# Mutating a nanobody against a molybdopterin synthase subunit

The target is the molybdopterin synthase sulfur carrier subunit from a Vulcanimicrobiota bacterium.

Target sequence: MRRISSDEAHGFPPDVWYMLEPNMKVTVRFFASHREATGCASYGADVPHGACAADVLSQLCETFPRLQPLAHNAAFAINQTQVAPASPLHDGDELAVLPPMAGG

Starting nanobody, numbered sequentially like the target: QVQLVESGGALVQPGGSLRLSCAASGFTIKVLKVRWYRQAPGKEREWVAGMRNILGVTSYEDSVKGRFTISRDDARNTVYLQMNSLKPEDTAVYYCNVRLERDYWGQGTQVTVSS

Computed backbone of the complex, before any changes:
Amino acid sequence: MRRISSDEAHGFPPDVWYMLEPNMKVTVRFFASHREATGCASYGADVPHGACAADVLSQLCETFPRLQPLAHNAAFAINQTQVAPASPLHDGDELAVLPPMAGG
Amino acid sequence: QVQLVESGGALVQPGGSLRLSCAASGFTIKVLKVRWYRQAPGKEREWVAGMRNILGVTSYEDSVKGRFTISRDDARNTVYLQMNSLKPEDTAVYYCNVRLERDYWGQGTQVTVSS
């Protein structure tokens, strides 16, 4: 069994019993100012199992720093259905990051 | 220029309280994972608490759970660590951390719990 370095624990101490946690793959879609900030319309993301839409956005802000000023009020859709930021993702899902949907 | 500045560390008696601040500049702290760490003399830096997304989801190391509370003031771009019921074993330099293209750390703030 190959040991994983403590640097890959992402700032949390590893347990005595460590194991590879499976990642899941999510296709992220960007529109409007989010597309401009990332330079792409579509991005394949590897995220930890159990991540919600808000978690994926936080990871994207690490990858695309220009996304940061736009992220705090983003709206989300998973597989073309609008969802709350706490909504969980599953492997193979498509996550759209949308501008805020203010009434007007 | 990404910067983090911790403050609020002090000498306090056991059972006392302190609030630490981590003021951020050069990025929007709300959208990132923000973590508090501490390092006691002669020990490795250890994770204490974190806030991981725009929803403000928090997590705590077991020994501080119920005593420490992480919170965020988005208007001031600042994260706080409220520390209650302090014990001598909480004595350490406390650091805040964010991860962007690399890990960024503040300079640390000293907390000393002593009778």

Every structure and every effect on binding described here is predicted by computer rather than measured.

## 1. L100N

Changing leucine to asparagine in the binder's CDR3 loop, L100N, improves the modelled interface greatly. The starting design has no reliably predicted position on the target, whereas the mutant settles into one, with N100 lying against target P65 and hydrogen bonding to target Q68. A more compact side chain may fit this helical surface better than leucine does. The mutant becomes the reference, the design on which further mutations are made and judged.

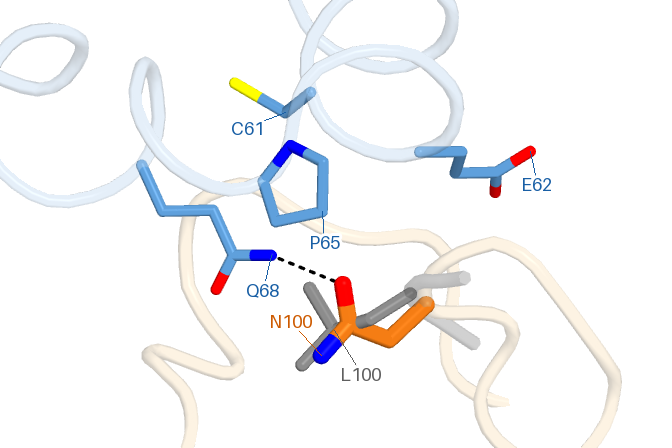
L100N beside target C61, E62, P65 and Q68, with the old side chain in gray, the new one in orange and target residues in blue. These views use one predicted model apiece and draw its polar contacts as dashes; the text counts only contacts that most of the models share.

## 2. T28M/V31K

With T28M/V31K in CDR1, the nanobody is expected to be a much weaker binder. In the reference, the backbones of T28 and V31 hydrogen bond to target Q68 and S58 respectively, and the valine nestles among target C61, Q68, A71 and H72. The mutant cannot be placed with confidence. A long, charged lysine seems ill suited to the valine's niche, though the methionine may contribute too. Both mutations are discarded.

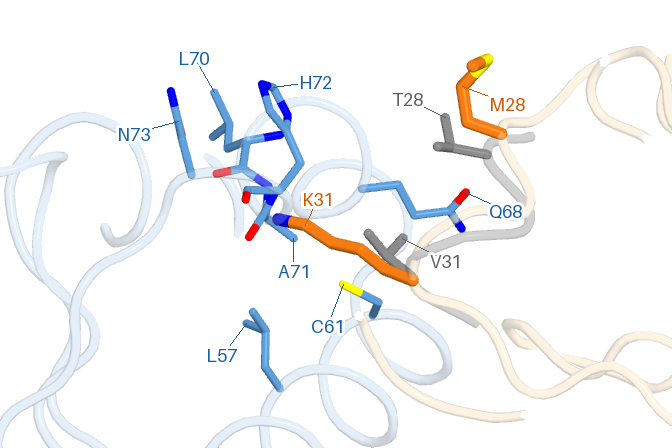
T28M/V31K laid onto the reference pose, near target C61, Q68, A71 and H72.

## 3. I54M

The CDR2 mutation I54M leaves the modelled interface about as good as before. Isoleucine touches target H72, while the more flexible methionine reaches target A54 and P85 instead. One nonpolar contact appears to substitute for another, and the reference keeps I54.

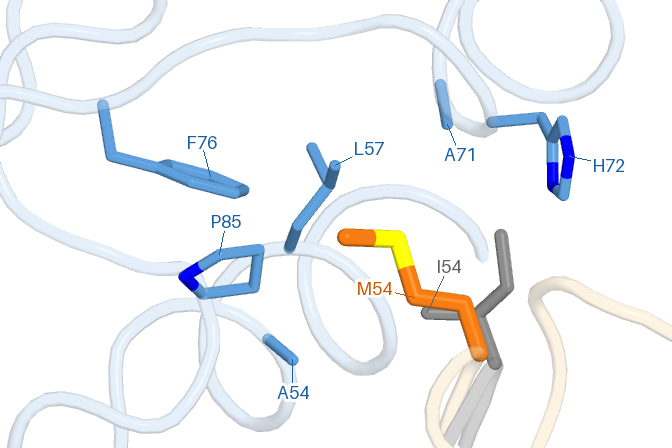
I54M with target A54, H72 and P85 among its neighbors.

## 4. N53S

N53S shortens the adjacent CDR2 residue, and the modelled interface deteriorates sharply. Binder N53 rests on target A54 and hydrogen bonds to target D55, but with serine no dependable pose emerges. Serine can also donate a hydrogen bond, so the trouble may be that it lacks the reach and shape of the amide. N53 stays.

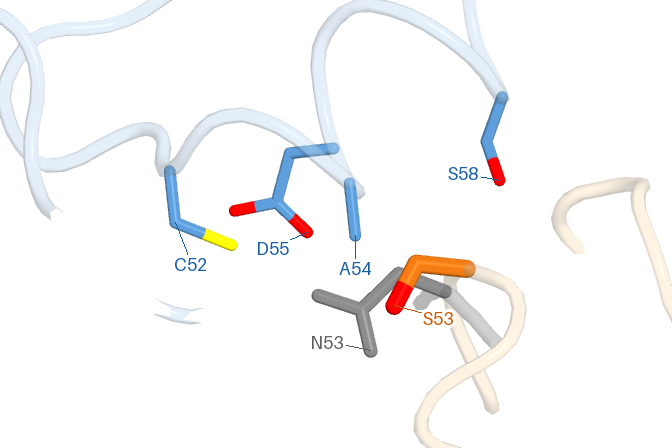
N53S next to target C52, A54, D55 and S58.

## 5. L32F/L55I

Replacing a leucine in each of CDR1 and CDR2, L32F/L55I, is expected to give a far weaker binder. Binder L32 ordinarily sits against target C61, E62 and Q68, and binder L55 covers target A54, P85 and A86. The mutant has no convincing placement. Both new residues are still hydrophobic, which suggests a problem of shape, either the larger ring or the relocated branch. Neither is kept.

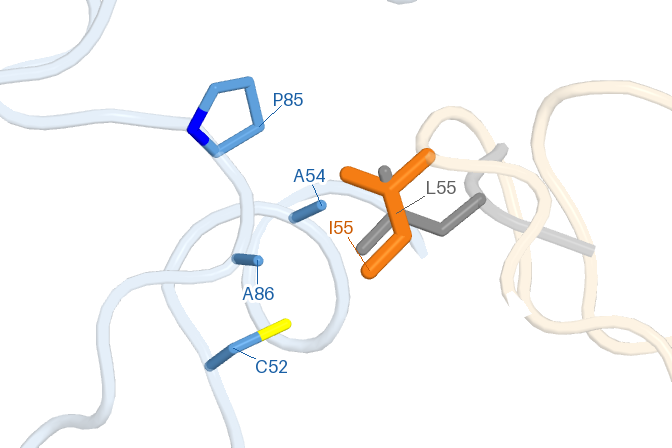
L55I facing target C52, A54, P85 and A86.

## 6. D103S

D103S removes a negative charge from CDR3, with essentially no change in predicted binding. The aspartate only grazes target H10, and the serine finds no consistent partner. There seems to be little to lose here in this pose, and the reference retains D103.

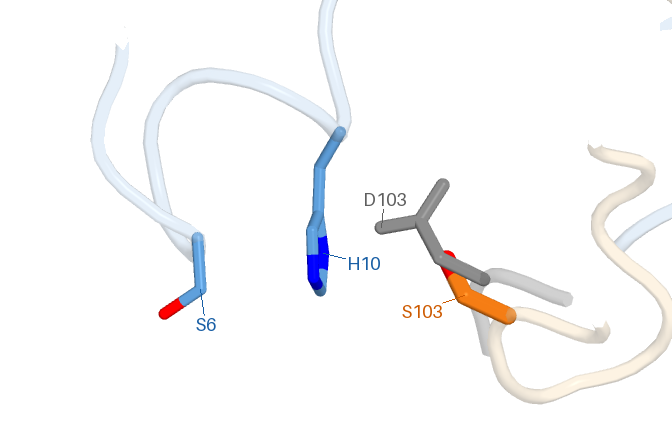
D103S in the vicinity of target S6 and H10.

## 7. T28V

The CDR1 mutant T28V is expected to bind about as well as the reference. Valine swaps threonine's hydroxyl for a methyl group, keeps the hydrogen bond to target Q68 and adds some packing against it. That bond comes from the binder's backbone, which probably explains why a similarly shaped side chain makes so little difference. T28 remains.

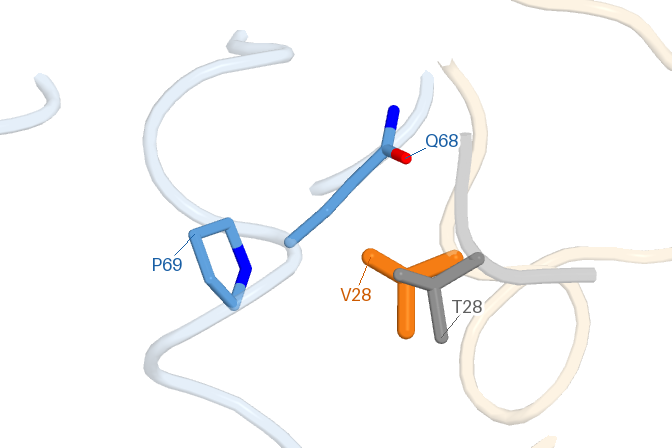
T28V alongside target Q68 and P69.

## 8. K33R/N100A

The modelled interface improves with K33R/N100A, which pairs a CDR1 mutation with one in CDR3. Binder K33 only brushes target Y18, S58 and E62, whereas arginine forms a salt bridge with E62. Alanine gives up the asparagine's contacts with target P65 and Q68 and just skims E62.

The nanobody also shifts: its I54 gains target P85, its R52 loses a backbone hydrogen bond to target S58, and its E101 leaves target P65. The salt bridge is a plausible source of the gain, but the two mutations cannot be separated. The hydrogen bond from N100 is evidently dispensable in this combination, which becomes the reference.

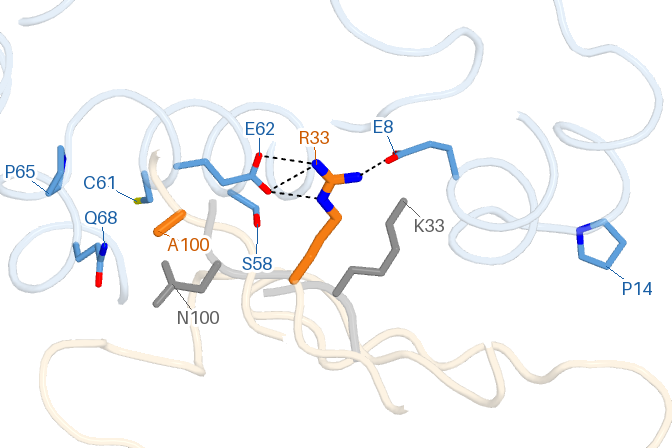
K33R/N100A with target residues including S58, E62, P65 and Q68.

## 9. L32I

L32I moves a side-chain branch in CDR1 and is expected to make a weaker binder. Isoleucine holds on to target C61 and Q68 but loses the leucine's contact with E62. As the pose adjusts, binder K30 parts from target H72 and binder R99 from target E62.

New contacts appear too: binder R33 meets target Y18, binder E101 meets target P65, and binder R35 forms a salt bridge with target D15. These apparently fail to compensate, perhaps because branching close to the backbone disturbs the fit around E62. L32 is retained.

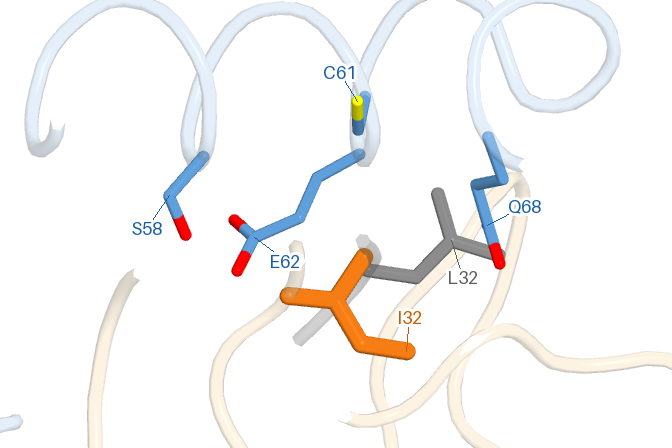
L32I against target S58, C61, E62 and Q68.

## 10. E101G

When E101G strips a side chain from CDR3, the modelled interface improves. Glutamate and glycine make the same backbone-to-backbone hydrogen bond with target E62, so the contact changes lie elsewhere. In a shifted pose, binder R33 lies along target Q59 and E62, and binder R35 gains a salt bridge with E62, while binder I54 loses target P85.

Removing a negative charge near the target's glutamate may ease repulsion, and glycine's flexibility may help the loop settle. E101G joins the reference.

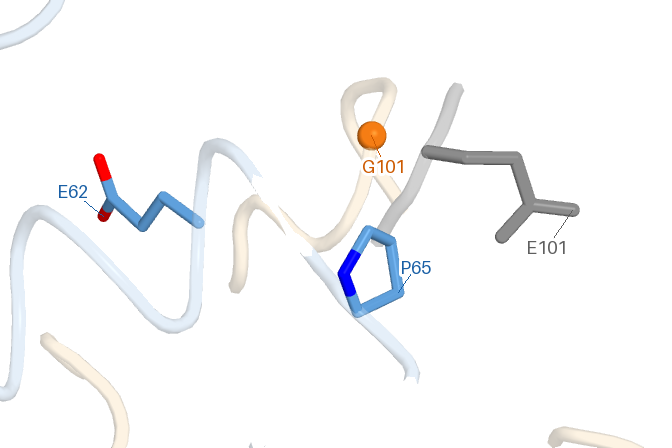
E101G beside target E62 and P65.

## 11. N53F

An aromatic ring in CDR2, introduced by N53F, is expected to yield a much weaker binder. The asparagine's contact with target A54 and hydrogen bond to D55 give way to a complex with no trustworthy pose. Phenylalanine is bulky, and its side chain cannot make that bond. Since the small serine also fares badly, this site seems to need both the size and the polarity of asparagine, which stays.

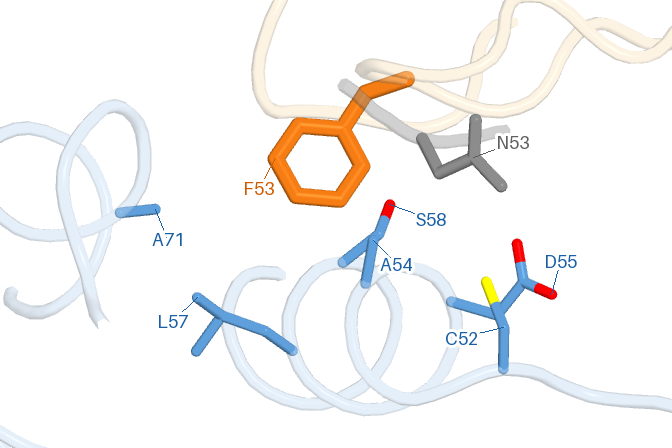
N53F near target A54, D55, L57 and S58.

## 12. V31Q/L55F

V31Q/L55F enlarges one residue each in CDR1 and CDR2, and the modelled interface deteriorates severely. Glutamine preserves the backbone hydrogen bond to target S58, but of the valine's packing partners it keeps only A71, losing C61, Q68 and H72. Phenylalanine still meets target A54 and A86 but misses P85.

The pose moves as well, separating binder K30 from target H72 and breaking the backbone bond from binder R52 to target S58. Either new side chain may be too large to seat properly. The reference is unchanged.

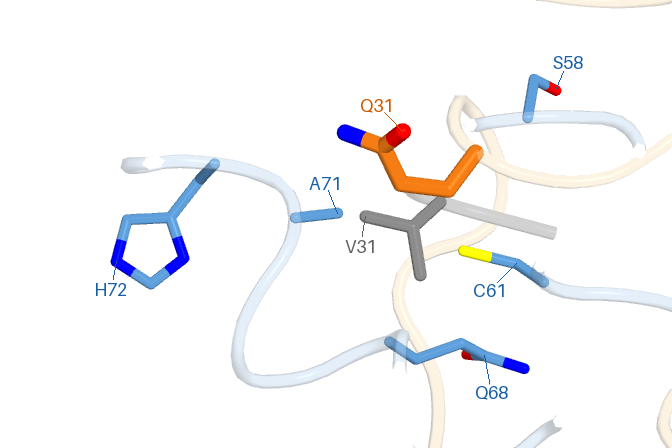
V31Q among target S58, C61, Q68, A71 and H72.

## 13. I54S/A100P

The mutant I54S/A100P, altered in CDR2 and CDR3, is expected to be a stronger binder. Serine gives up the isoleucine's contact with target H72 and only lightly touches A54 and S58. Proline keeps the alanine's contact with target P65 and extends it to Q68. Elsewhere, binder K30 loses target H72, binder L32 loses target C61, and binder R52 loses its backbone bond to target S58.

With these losses, contacts alone do not explain the gain. Proline may stiffen CDR3 in a useful shape, though serine could share the credit. Both enter the reference.

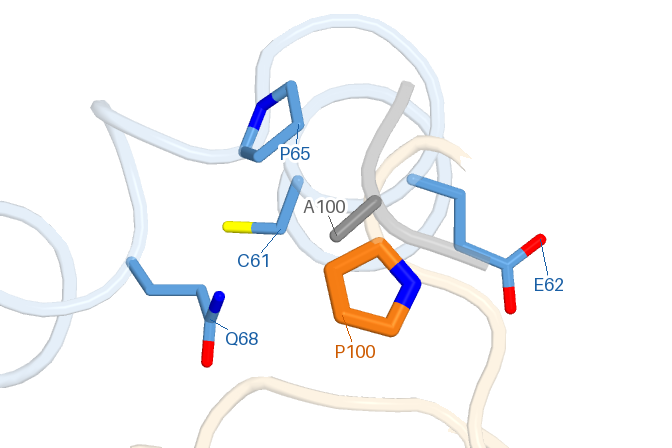
A100P next to target C61, E62, P65 and Q68.

## 14. S59P/R99K

A large deterioration of the modelled interface follows S59P/R99K, in CDR2 and CDR3. Binder R99 lies against target F12 and E62 and hydrogen bonds to the backbone of target P13, while lysine retains only E62. Proline touches target W17, where serine had no regular partner.

In the altered pose, binder R35 gains packing with target D15 and binder N53 bonds to target S58. However, binder T28 loses its packing with target Q68, and binder R52 loses both packing and its salt bridge with target D55. Lysine's charge may be no substitute for arginine's broad, flat tip, or proline may distort CDR2. Neither is carried forward.

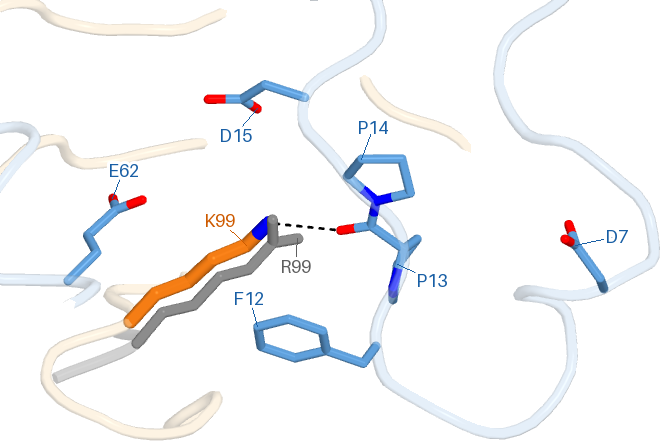
R99K with target residues including F12, P13, D15 and E62.

## 15. L32Q/D103F

Combining CDR1 and CDR3 mutations in L32Q/D103F is expected to produce a far weaker binder. In the reference, binder L32 contacts target Q68, and binder D103 now rests on target F12. The mutant's position on the target is uncertain, leaving no new contacts to interpret. Losing the leucine is a reasonable suspect given L32I, but the added ring could also interfere. Both are dropped.

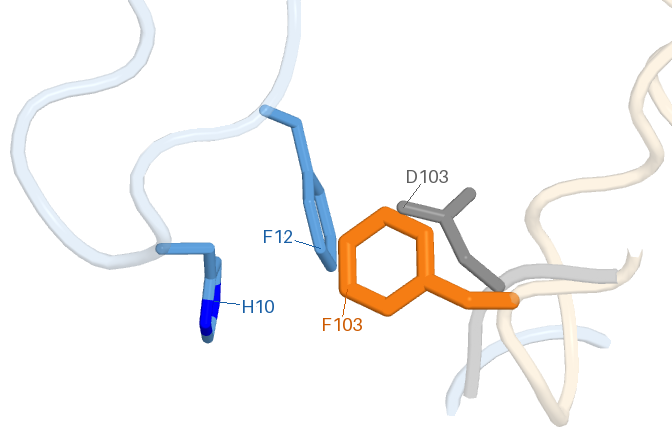
D103F laid onto the reference pose, by target H10 and F12.

## 16. R52F

R52F trades a positive charge in CDR2 for an aromatic ring, and the modelled interface deteriorates greatly. Arginine lies against target W17 and D55 and forms a salt bridge with the latter. Phenylalanine touches target P48 and D55, but loses W17 and cannot pair with the acid. That missing charge partner is a likely cause, and R52 is kept.

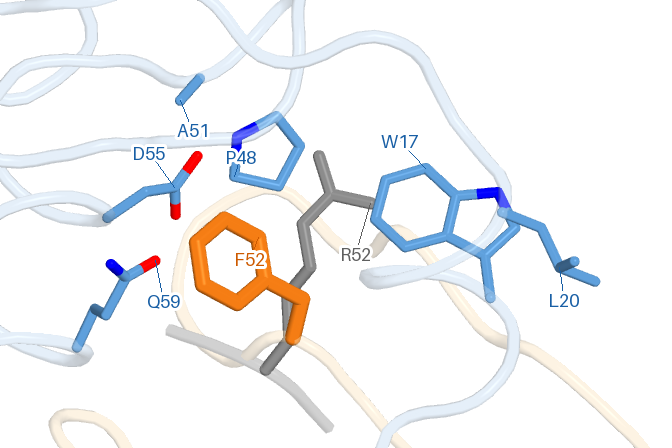
R52F near target W17, P48, D55 and Q59.

## 17. L32N/L55N

With L32N/L55N in CDR1 and CDR2, the design is expected to be a much weaker binder. The reference has L32 against target Q68 and L55 across target A54, P85 and A86, whereas the mutant adopts no clear pose. Asparagine is probably a poor match for that nonpolar alanine and proline patch, although either mutation could be responsible. The reference stands.

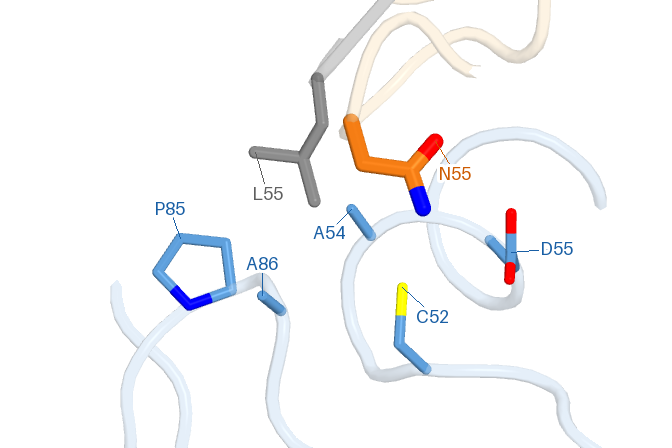
L55N laid onto the reference pose, facing target A54, P85 and A86.

## What the predictions favor

The best design is the reference established by mutant 13. It carries K33R/I54S/L100P/E101G relative to the start, has a confidently modelled interface and is expected to be a far stronger binder.

Final sequence: QVQLVESGGALVQPGGSLRLSCAASGFTIKVLRVRWYRQAPGKEREWVAGMRNSLGVTSYEDSVKGRFTISRDDARNTVYLQMNSLKPEDTAVYYCNVRPGRDYWGQGTQVTVSS

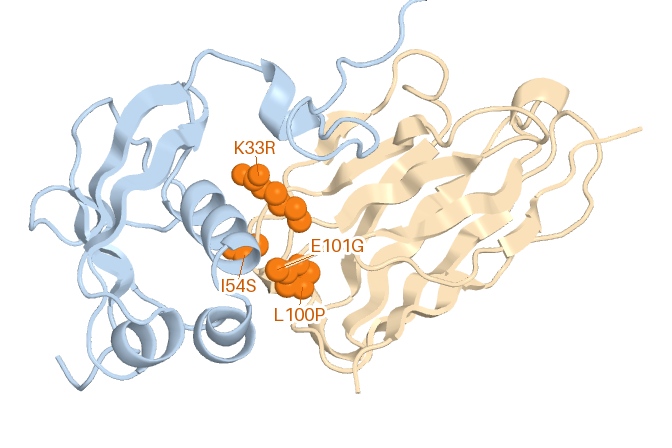
The final complex, with the target in pale blue, the binder in pale orange and side chains that differ from the start as orange spheres.

The predictions favor arginines facing this target's acidic residues. Binder R52 pairs with target D55, binder R35 pairs with target D15 and E62, and binder R33 and R99 also lie against E62. Target D55 additionally takes a hydrogen bond from binder N53. Single mutations give the clearest support to R52 and N53.

Nonpolar contacts appear to need aliphatic side chains of the right shape: binder V31 among target C61, Q68, A71 and H72, binder L32 against target Q68, and binder L55 over target A54, P85 and A86. The evidence for V31 and L55 comes only from double mutants. Framework residues Y37 and W47, never varied, extend the interface to target P13 and V16.

In CDR3, the models prefer a compact residue at 100, with proline against target P65 and Q68 in the best design, and glycine over glutamate at 101, where the backbone bonds to target E62. Binder positions 28, 54 and 103 each tolerate a modest substitution on an earlier reference. What the predictions disfavor is removing the charge at binder 52, replacing the amide at 53, or putting bulkier, polar or differently branched residues at 31, 32 and 55.